Designing a nanobody against ribosomal protein L17

How can one binder satisfy a surface that is both oily and charged? The site on our target, 50S ribosomal protein L17 from Holosporaceae, is helical and mixes hydrophobic side chains with acidic and basic ones. A nanobody must cover the first kind without burying the others unpaired. Structures and outcomes here are all computed, with no assay behind them.

Target sequence: MRHKQNKSKLNMKGGHRKSLFMNLSKSLIKTISDDKKIKTTLAKAKAFKPKVERMITTMKGFDSDEKIASVRRAVSFFGDKEFVMKHISLVSDKYKDRNGGYTRIIKLPRRKSDGSKMCFVELV

Starting nanobody: EVQLVESGGGLVQAGGSLRLSCVASGISSFSDTRAWYRQPPGNERDWVATIIDGVGFEADSVKGRFTVSRDNAKNTLYLQMNSLEPEDTATYYCWDRKNSIWGQGTLVTVSS

Predicted starting complex, target first:
Amino acid sequence: MRHKQNKSKLNMKGGHRKSLFMNLSKSLIKTISDDKKIKTTLAKAKAFKPKVERMITTMKGFDSDEKIASVRRAVSFFGDKEFVMKHISLVSDKYKDRNGGYTRIIKLPRRKSDGSKMCFVELV
Amino acid sequence: EVQLVESGGGLVQAGGSLRLSCVASGISSFSDTRAWYRQPPGNERDWVATIIDGVGFEADSVKGRFTVSRDNAKNTLYLQMNSLEPEDTATYYCWDRKNSIWGQGTLVTVSS
């Protein structure tokens, strides 16, 4: 295999994987208004679920004495002030009486193109 | 009944300034979170600025030119807009978190 050098450069993914899970987390949180689901592989869902649930816990601080700090932590995590300002109050209001378990994974049949285990992820 | 009324919009030349006001009526106290959004012609409503417990947050696209502030005694939210550009042309809306209400909007037109 003569792509070893190119393969390692194509696999420089620290920022790419972080960006992927960030984008999945934003996509999921955006469904808070319309009760839709996101579709992804089971492997991706399992990897990003704890990250998005931790961030939901952080955003809930918007209804506490730590309101400004919670906004700043969410902005730092998402790198997107507009996204945070549009969603932090909705997230806080929805989950004020719930502690953890904000997401559900619903398994789907394997994708025919490559046999990947597929799922929906939704907010609870 | 709670209402938000925006004012201060109008036609202004590029480089000019405007101050928008949003007066809340039908509530006895200023809510902890209020915001300005804008809707450019033919586009979606975009976030401009939010004030949370007296601390202002402005979108990066308007940073250094726009400042959100409040006057608790008058139950009024302000948006000071300086160095206006044609791209700032939009209908500007006030939003109140506590009551989940929007104002009717005030049009700002920036000519070159």

Numbering is sequential along each chain, not by an antibody scheme. At the start, binder T33, I52, V55 and F57 cover a hydrophobic patch formed by target F62, I68 and V71, while binder W47 and T50 rest against target M85. Salt bridges join binder D32 to target K67, binder D60 to target K81, and binder R97 to target D63 and D93. Each step mutates the template, the best binder so far, and is compared with it.

Step 1. Is the target predicted to be bound less tightly after D32M? Result: No, more tightly. This CDR1 aspartate gives up its salt bridge with target K67, and the methionine finds no stable contact at this stage. Elsewhere, binder F57 leaves target I68, and binder R97 no longer sits near the like charge of K67. Relief of that repulsion may help, but the contacts do not clearly explain the gain. D32M joins the template.

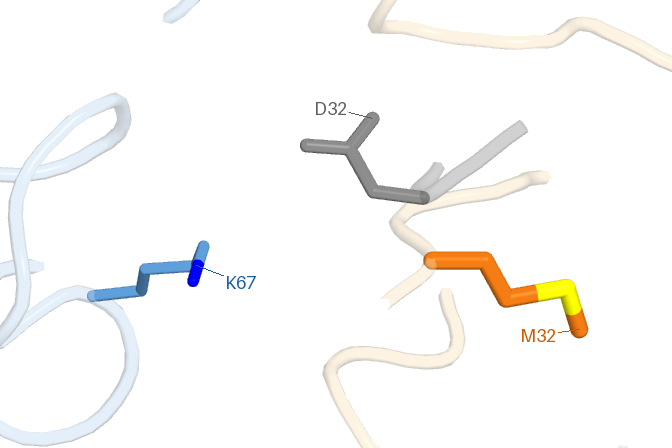
D32M beside target K67, with the old side chain in gray, the new one in orange and target residues in blue. These views use one predicted model apiece and draw its polar contacts as dashes; the text goes by what most predictions agree on, which may be fewer bonds.

Step 2. Is D53Y expected to increase affinity for the target? Result: No; a large decrease is expected. In the template, D53 of CDR2 forms a salt bridge with target K67, which tyrosine cannot do. The model cannot place the mutant with confidence, so we can only infer that the lost charge or the added bulk is responsible. D53 stays.

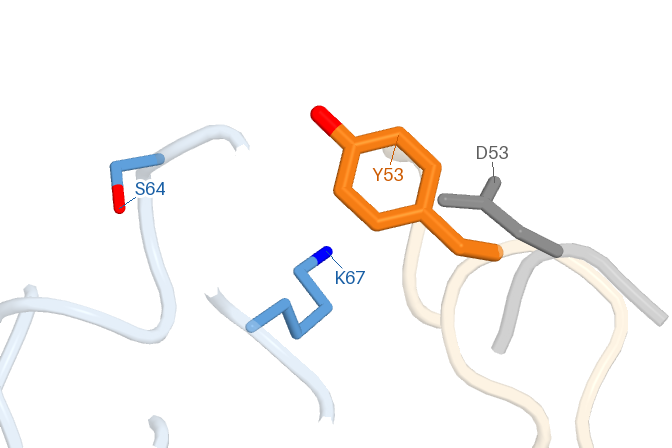
D53Y with target S64 and K67.

Step 3. If we make T50V, do we lose predicted affinity? Result: Yes, it falls sharply. T50 in CDR2 lies against target M85. Valine has nearly the same shape and would seem to suit a methionine neighbour, yet no reliable complex emerges. The threonine hydroxyl may matter in a way the contacts do not reveal, and we keep it.

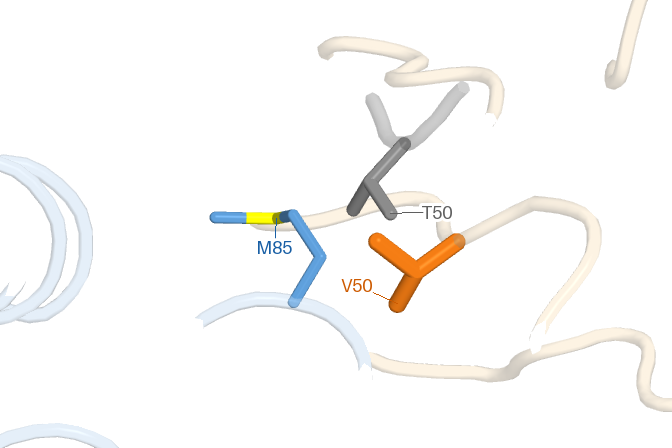
T50V with target M85.

Step 4. Is the target predicted to be bound less tightly after V55L? Result: Yes, much less tightly. V55 in CDR2 touches target I68. Leucine is also hydrophobic, but it is longer and branches farther from the backbone. Its placement is uncertain, so a poor fit is only a plausible explanation. We keep valine.

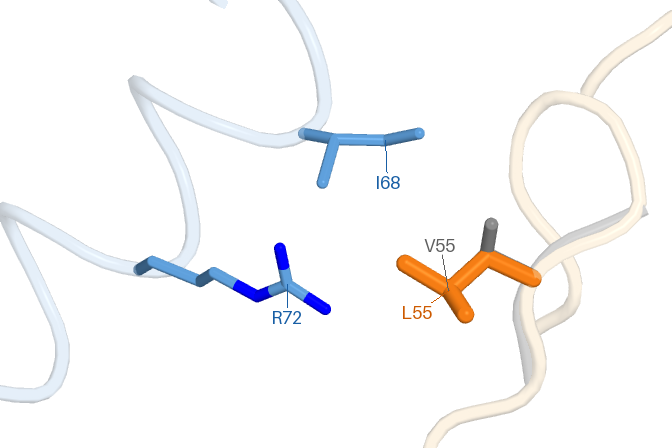
V55L, laid onto the template's pose, with target I68 and R72.

Step 5. Are I52L and F57I together expected to increase affinity? Result: No; a steep decrease is expected. In CDR2, I52 nestles against target F62, K67 and I68, and F57 meets target V71. The mutations move a branch point and remove an aromatic ring, leaving no trustworthy binding arrangement. Hydrophobic character alone seems insufficient, though we cannot tell which mutation does the harm. Both are dropped.

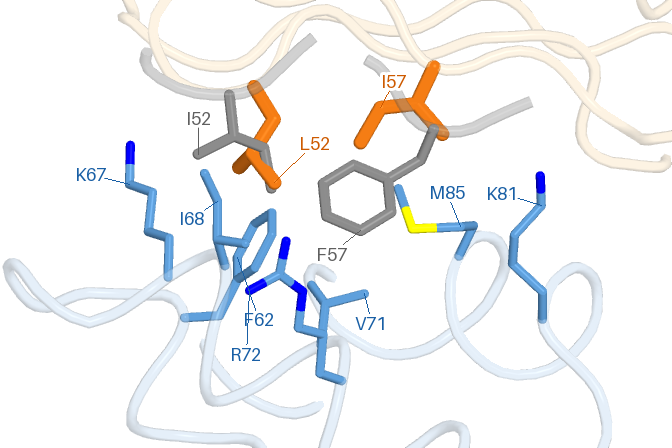
I52L and F57I with nearby target residues, including F62, K67, I68 and V71.

Step 6. If we make E58Y, do we lose predicted affinity? Result: Yes, a great deal. The backbone hydrogen bond from this CDR2 position to target K81 survives, and binder F57 gains contact with target I68 and M85. However, binder K63 now lies near K81, positive against positive, and binder R97 loses target F62 and D63. The glutamate may help balance charge near K81, so that removing it unsettles the wider interface. E58 stays.

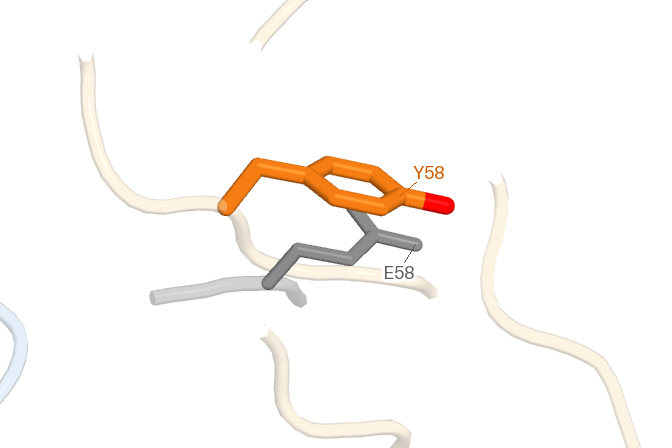
E58Y, with no target residue close enough to be drawn.

Step 7. Is the target predicted to be bound less tightly after N99Q? Result: No, about equally tightly. Neither amide holds a steady contact with the target from this CDR3 position, which probably explains why an extra methylene matters so little. A salt bridge appears between binder D46 and target K86 without evident benefit. The template keeps N99.

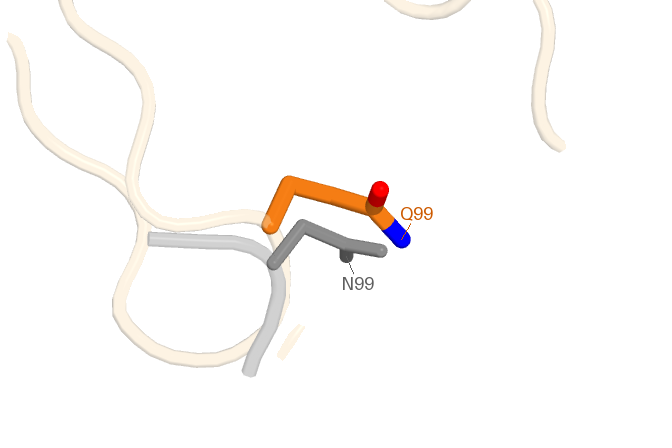
N99Q, with no target residue near enough to show.

Step 8. Is R97M expected to increase affinity? Result: No; a large decrease is expected. R97 in CDR3 does several jobs: it leans on target F62 and S89, forms salt bridges with target D63 and D93, and donates a hydrogen bond to the backbone of S89. Methionine can imitate its hydrocarbon stem but not its charged tip, and the model finds no convincing way to dock the mutant. R97 stays.

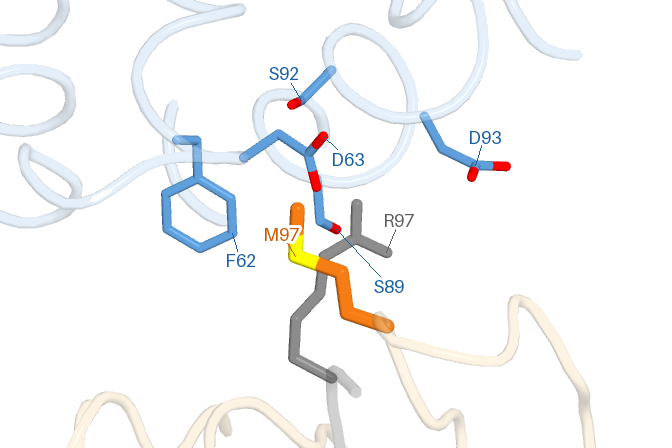
R97M with target F62, D63, S89, S92 and D93.

Step 9. If we make T50W, do we lose predicted affinity? Result: Yes, it drops heavily. A bulky indole replaces the small side chain beside target M85, and the complex becomes uncertain. Crowding is plausible, but size cannot explain the similar result with valine. Both replacements lack the hydroxyl, which hints that this position needs threonine's polarity as well as its compactness. T50 stays.

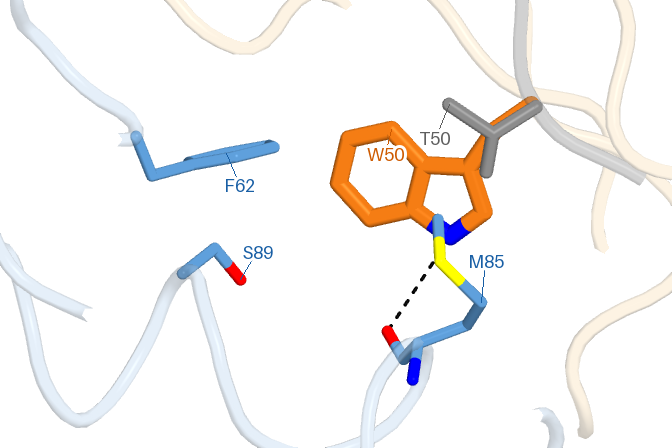
T50W with target F62, M85 and S89.

Step 10. Is the target predicted to be bound less tightly after R97K? Result: Yes, far less tightly. Lysine preserves the positive charge, yet the mutant has no dependable position on the target. Arginine's broad guanidinium group can probably span target D63, D93 and the S89 backbone in a way that a single amino group cannot. We keep arginine.

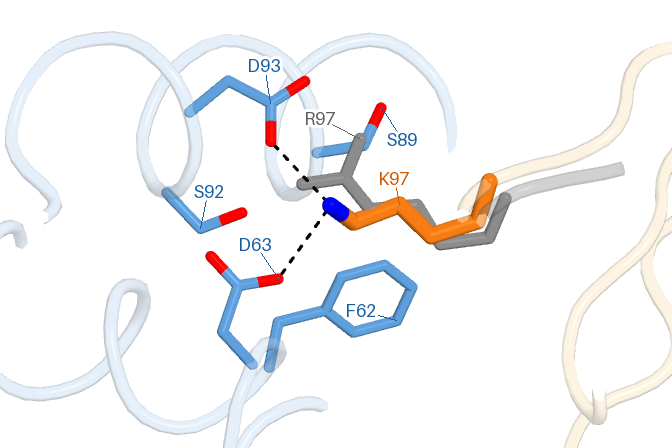
R97K with target F62, D63, S89, S92 and D93.

Step 11. Is V55T expected to increase affinity? Result: No; a large decrease is expected. Threonine keeps valine's branching but would offer a hydroxyl to hydrophobic target I68. Again the binding geometry is unresolved. Taken with V55L, this suggests that the position needs to be both compact and nonpolar. V55 stays.

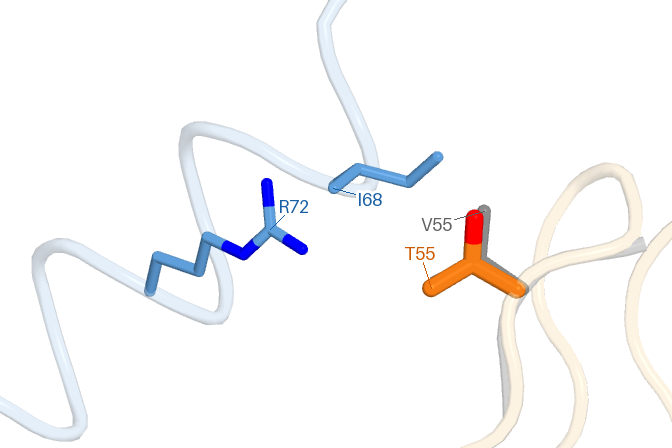
V55T, overlaid on the template's pose, with target I68 and R72.

Step 12. If we make R97L, do we lose predicted affinity? Result: Yes, by a wide margin. Leucine still touches target F62 and S89, and binder F57 picks up target M85, but both salt bridges and the backbone hydrogen bond disappear. With the methionine and lysine results, this suggests that neither packing nor charge alone can replace arginine. The template is unchanged.

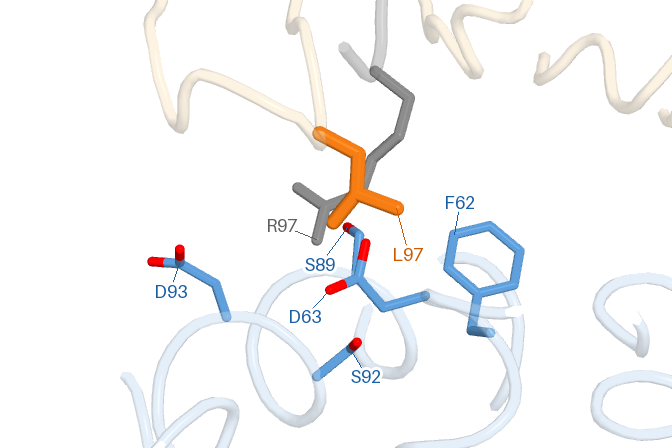
R97L with target F62, D63, S89, S92 and D93.

Step 13. Is the target predicted to be bound less tightly after S100K? Result: No, more tightly. Serine at this CDR3 position has no lasting target contact, whereas the longer lysine reaches target D93 and forms a salt bridge. The bridge from binder D46 to target K86 also appears, and binder I52 loses target F62. Since that bridge brought no gain in step 7, the new pairing with D93 is the likelier cause. S100K joins the template.

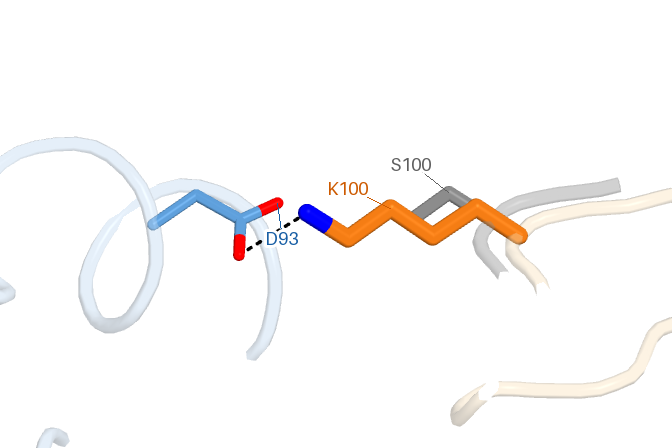
S100K with target D93.

Step 14. Are E58Y and W95N together expected to increase affinity? Result: No; a marked decrease is expected. Y58 retains the backbone hydrogen bond to target K81, but in CDR3 the small asparagine loses tryptophan's contact with target S89. Binder K100 also parts from target D93, while binder F57 gains target M85. E58Y was already costly alone, so the share due to W95N is unknown. Neither is kept.

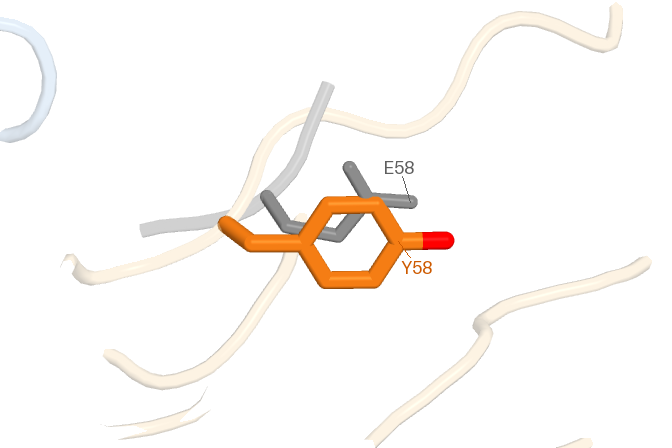
E58Y, one of the two mutations, with no target residue close enough to be drawn.

Step 15. If we make T33I and G54T, do we lose predicted affinity? Result: No, we gain it. In CDR1, T33 touches target F62, and isoleucine keeps that contact while adding target K67, whose long stem offers a nonpolar surface. Position 54 in CDR2 has no steady target contact before or after, and binder D46 loses its bridge to target K86. Better packing by I33 is plausible, but T54 could affect the loop's shape, and neither is tested alone. Both join the template.

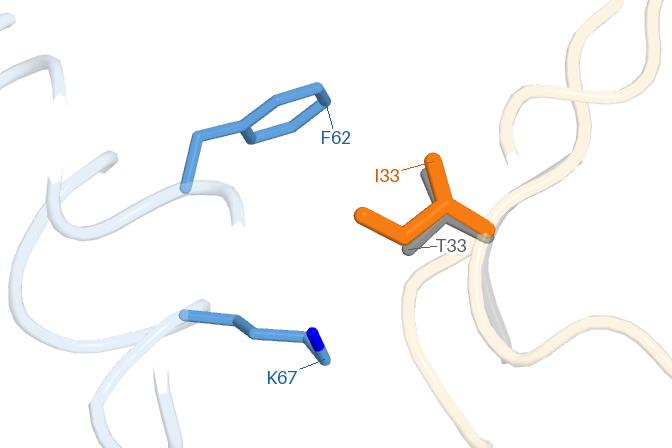
T33I with target F62 and K67.

Step 16. Is the target predicted to be bound less tightly after I52A and R97S? Result: Yes, much less tightly. The binder shifts on the target. A52 touches target F62 and K67 but gives up I68 and V71, while S97 trades all of arginine's contacts for one with target L90. Binder I33 loses F62 and K67, binder M32 moves from K67, which it touches in this template, to target D93, and binder R34 meets F62 and pairs with target D63. Shrinking two well-connected side chains probably lets the interface slide, though their effects cannot be separated. Both are dropped.

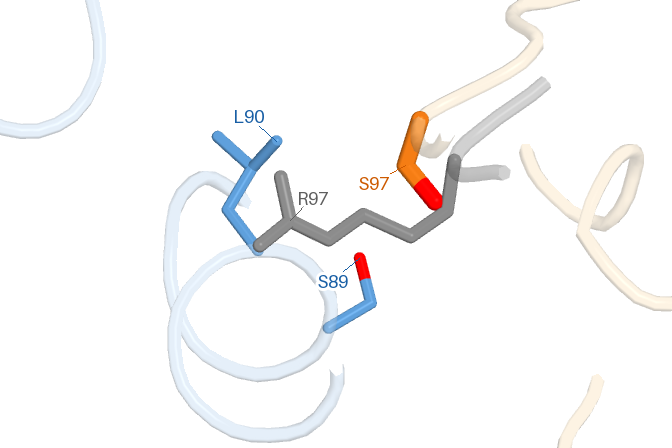
R97S with target S89 and L90, the old binder laid onto the new pose.

Step 17. Are A59F and R97S together expected to increase affinity? Result: No; a large decrease is expected. A59 in CDR2 fits against target E82, which the larger phenylalanine only grazes. S97 just brushes target S89 and loses target F62, D63 and D93, while binder F57 gains target M85. Earlier steps suggest that losing arginine could account for the fall, so A59F cannot be judged alone. We keep neither.

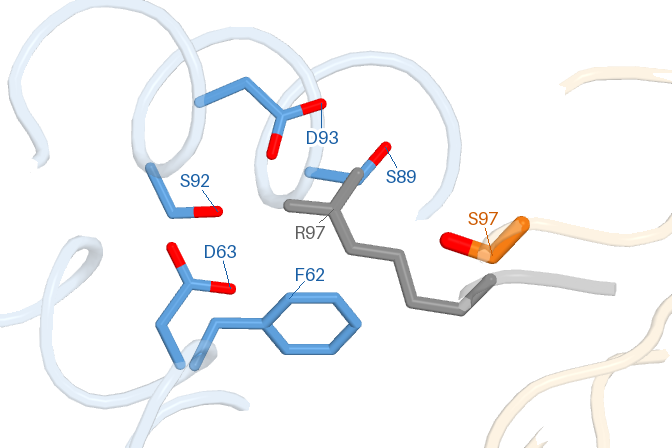
R97S with target F62, D63, S89, S92 and D93.

Step 18. If we make S28P, do we lose predicted affinity? Result: No, it is about the same. This CDR1 position makes no persistent target contact as serine or as proline, and the loop apparently tolerates the stiffer backbone. With no clear gain, S28 stays.

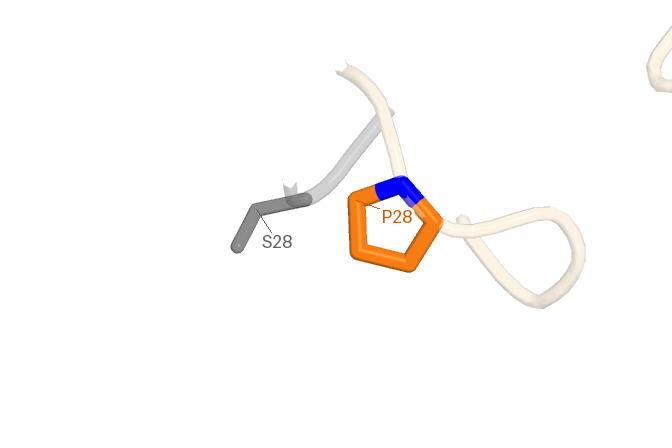
S28P, with no target residue near enough to show.

The best design is the template from step 15, carrying D32M, T33I, G54T and S100K. It is predicted to bind far better than the starting nanobody, and its interface is modelled with confidence.

Final nanobody: EVQLVESGGGLVQAGGSLRLSCVASGISSFSMIRAWYRQPPGNERDWVATIIDTVGFEADSVKGRFTVSRDNAKNTLYLQMNSLEPEDTATYYCWDRKNKIWGQGTLVTVSS

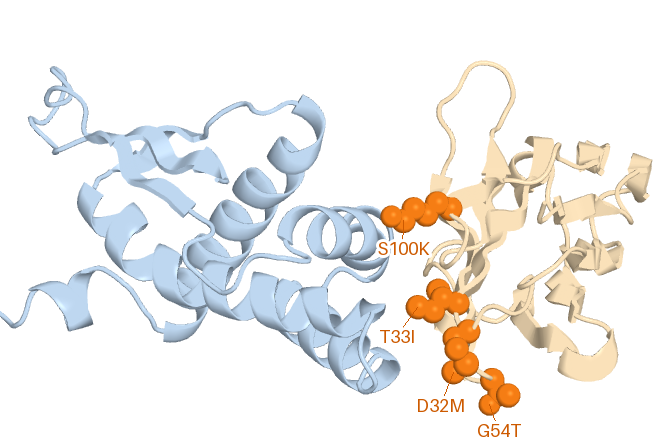
The final complex, with the target in pale blue, the binder in pale orange and the side chains that differ from the start as orange spheres.

What does this target want from a binder? At target D63 and D93, the predictions favor positive side chains: binder R97 to engage both acids while resting on target F62 and S89, and binder K100 as a second partner for D93. Binder W95 adds contact with S89.

Across target F62, I68, V71 and the stem of K67, they favor closely fitted hydrophobic side chains: binder M32, I33, I52, V55 and F57, with I33 supported only in company with T54. Around target M85 and E82, the favored design keeps the small binder residues T50 and A59 alongside framework W47, which is itself untested. Near the target's lysines it retains acids, with binder D53 by K67 and binder E58 and D60 by K81, although the acid at binder position 32 is better replaced by methionine.

The predictions argue against replacing binder R97, even with lysine, against tyrosine at binder positions 53 and 58, and against assuming that a similar side chain will serve at 50 or 55. The mild effects at binder positions 28 and 99 suggest more freedom away from the contact surface.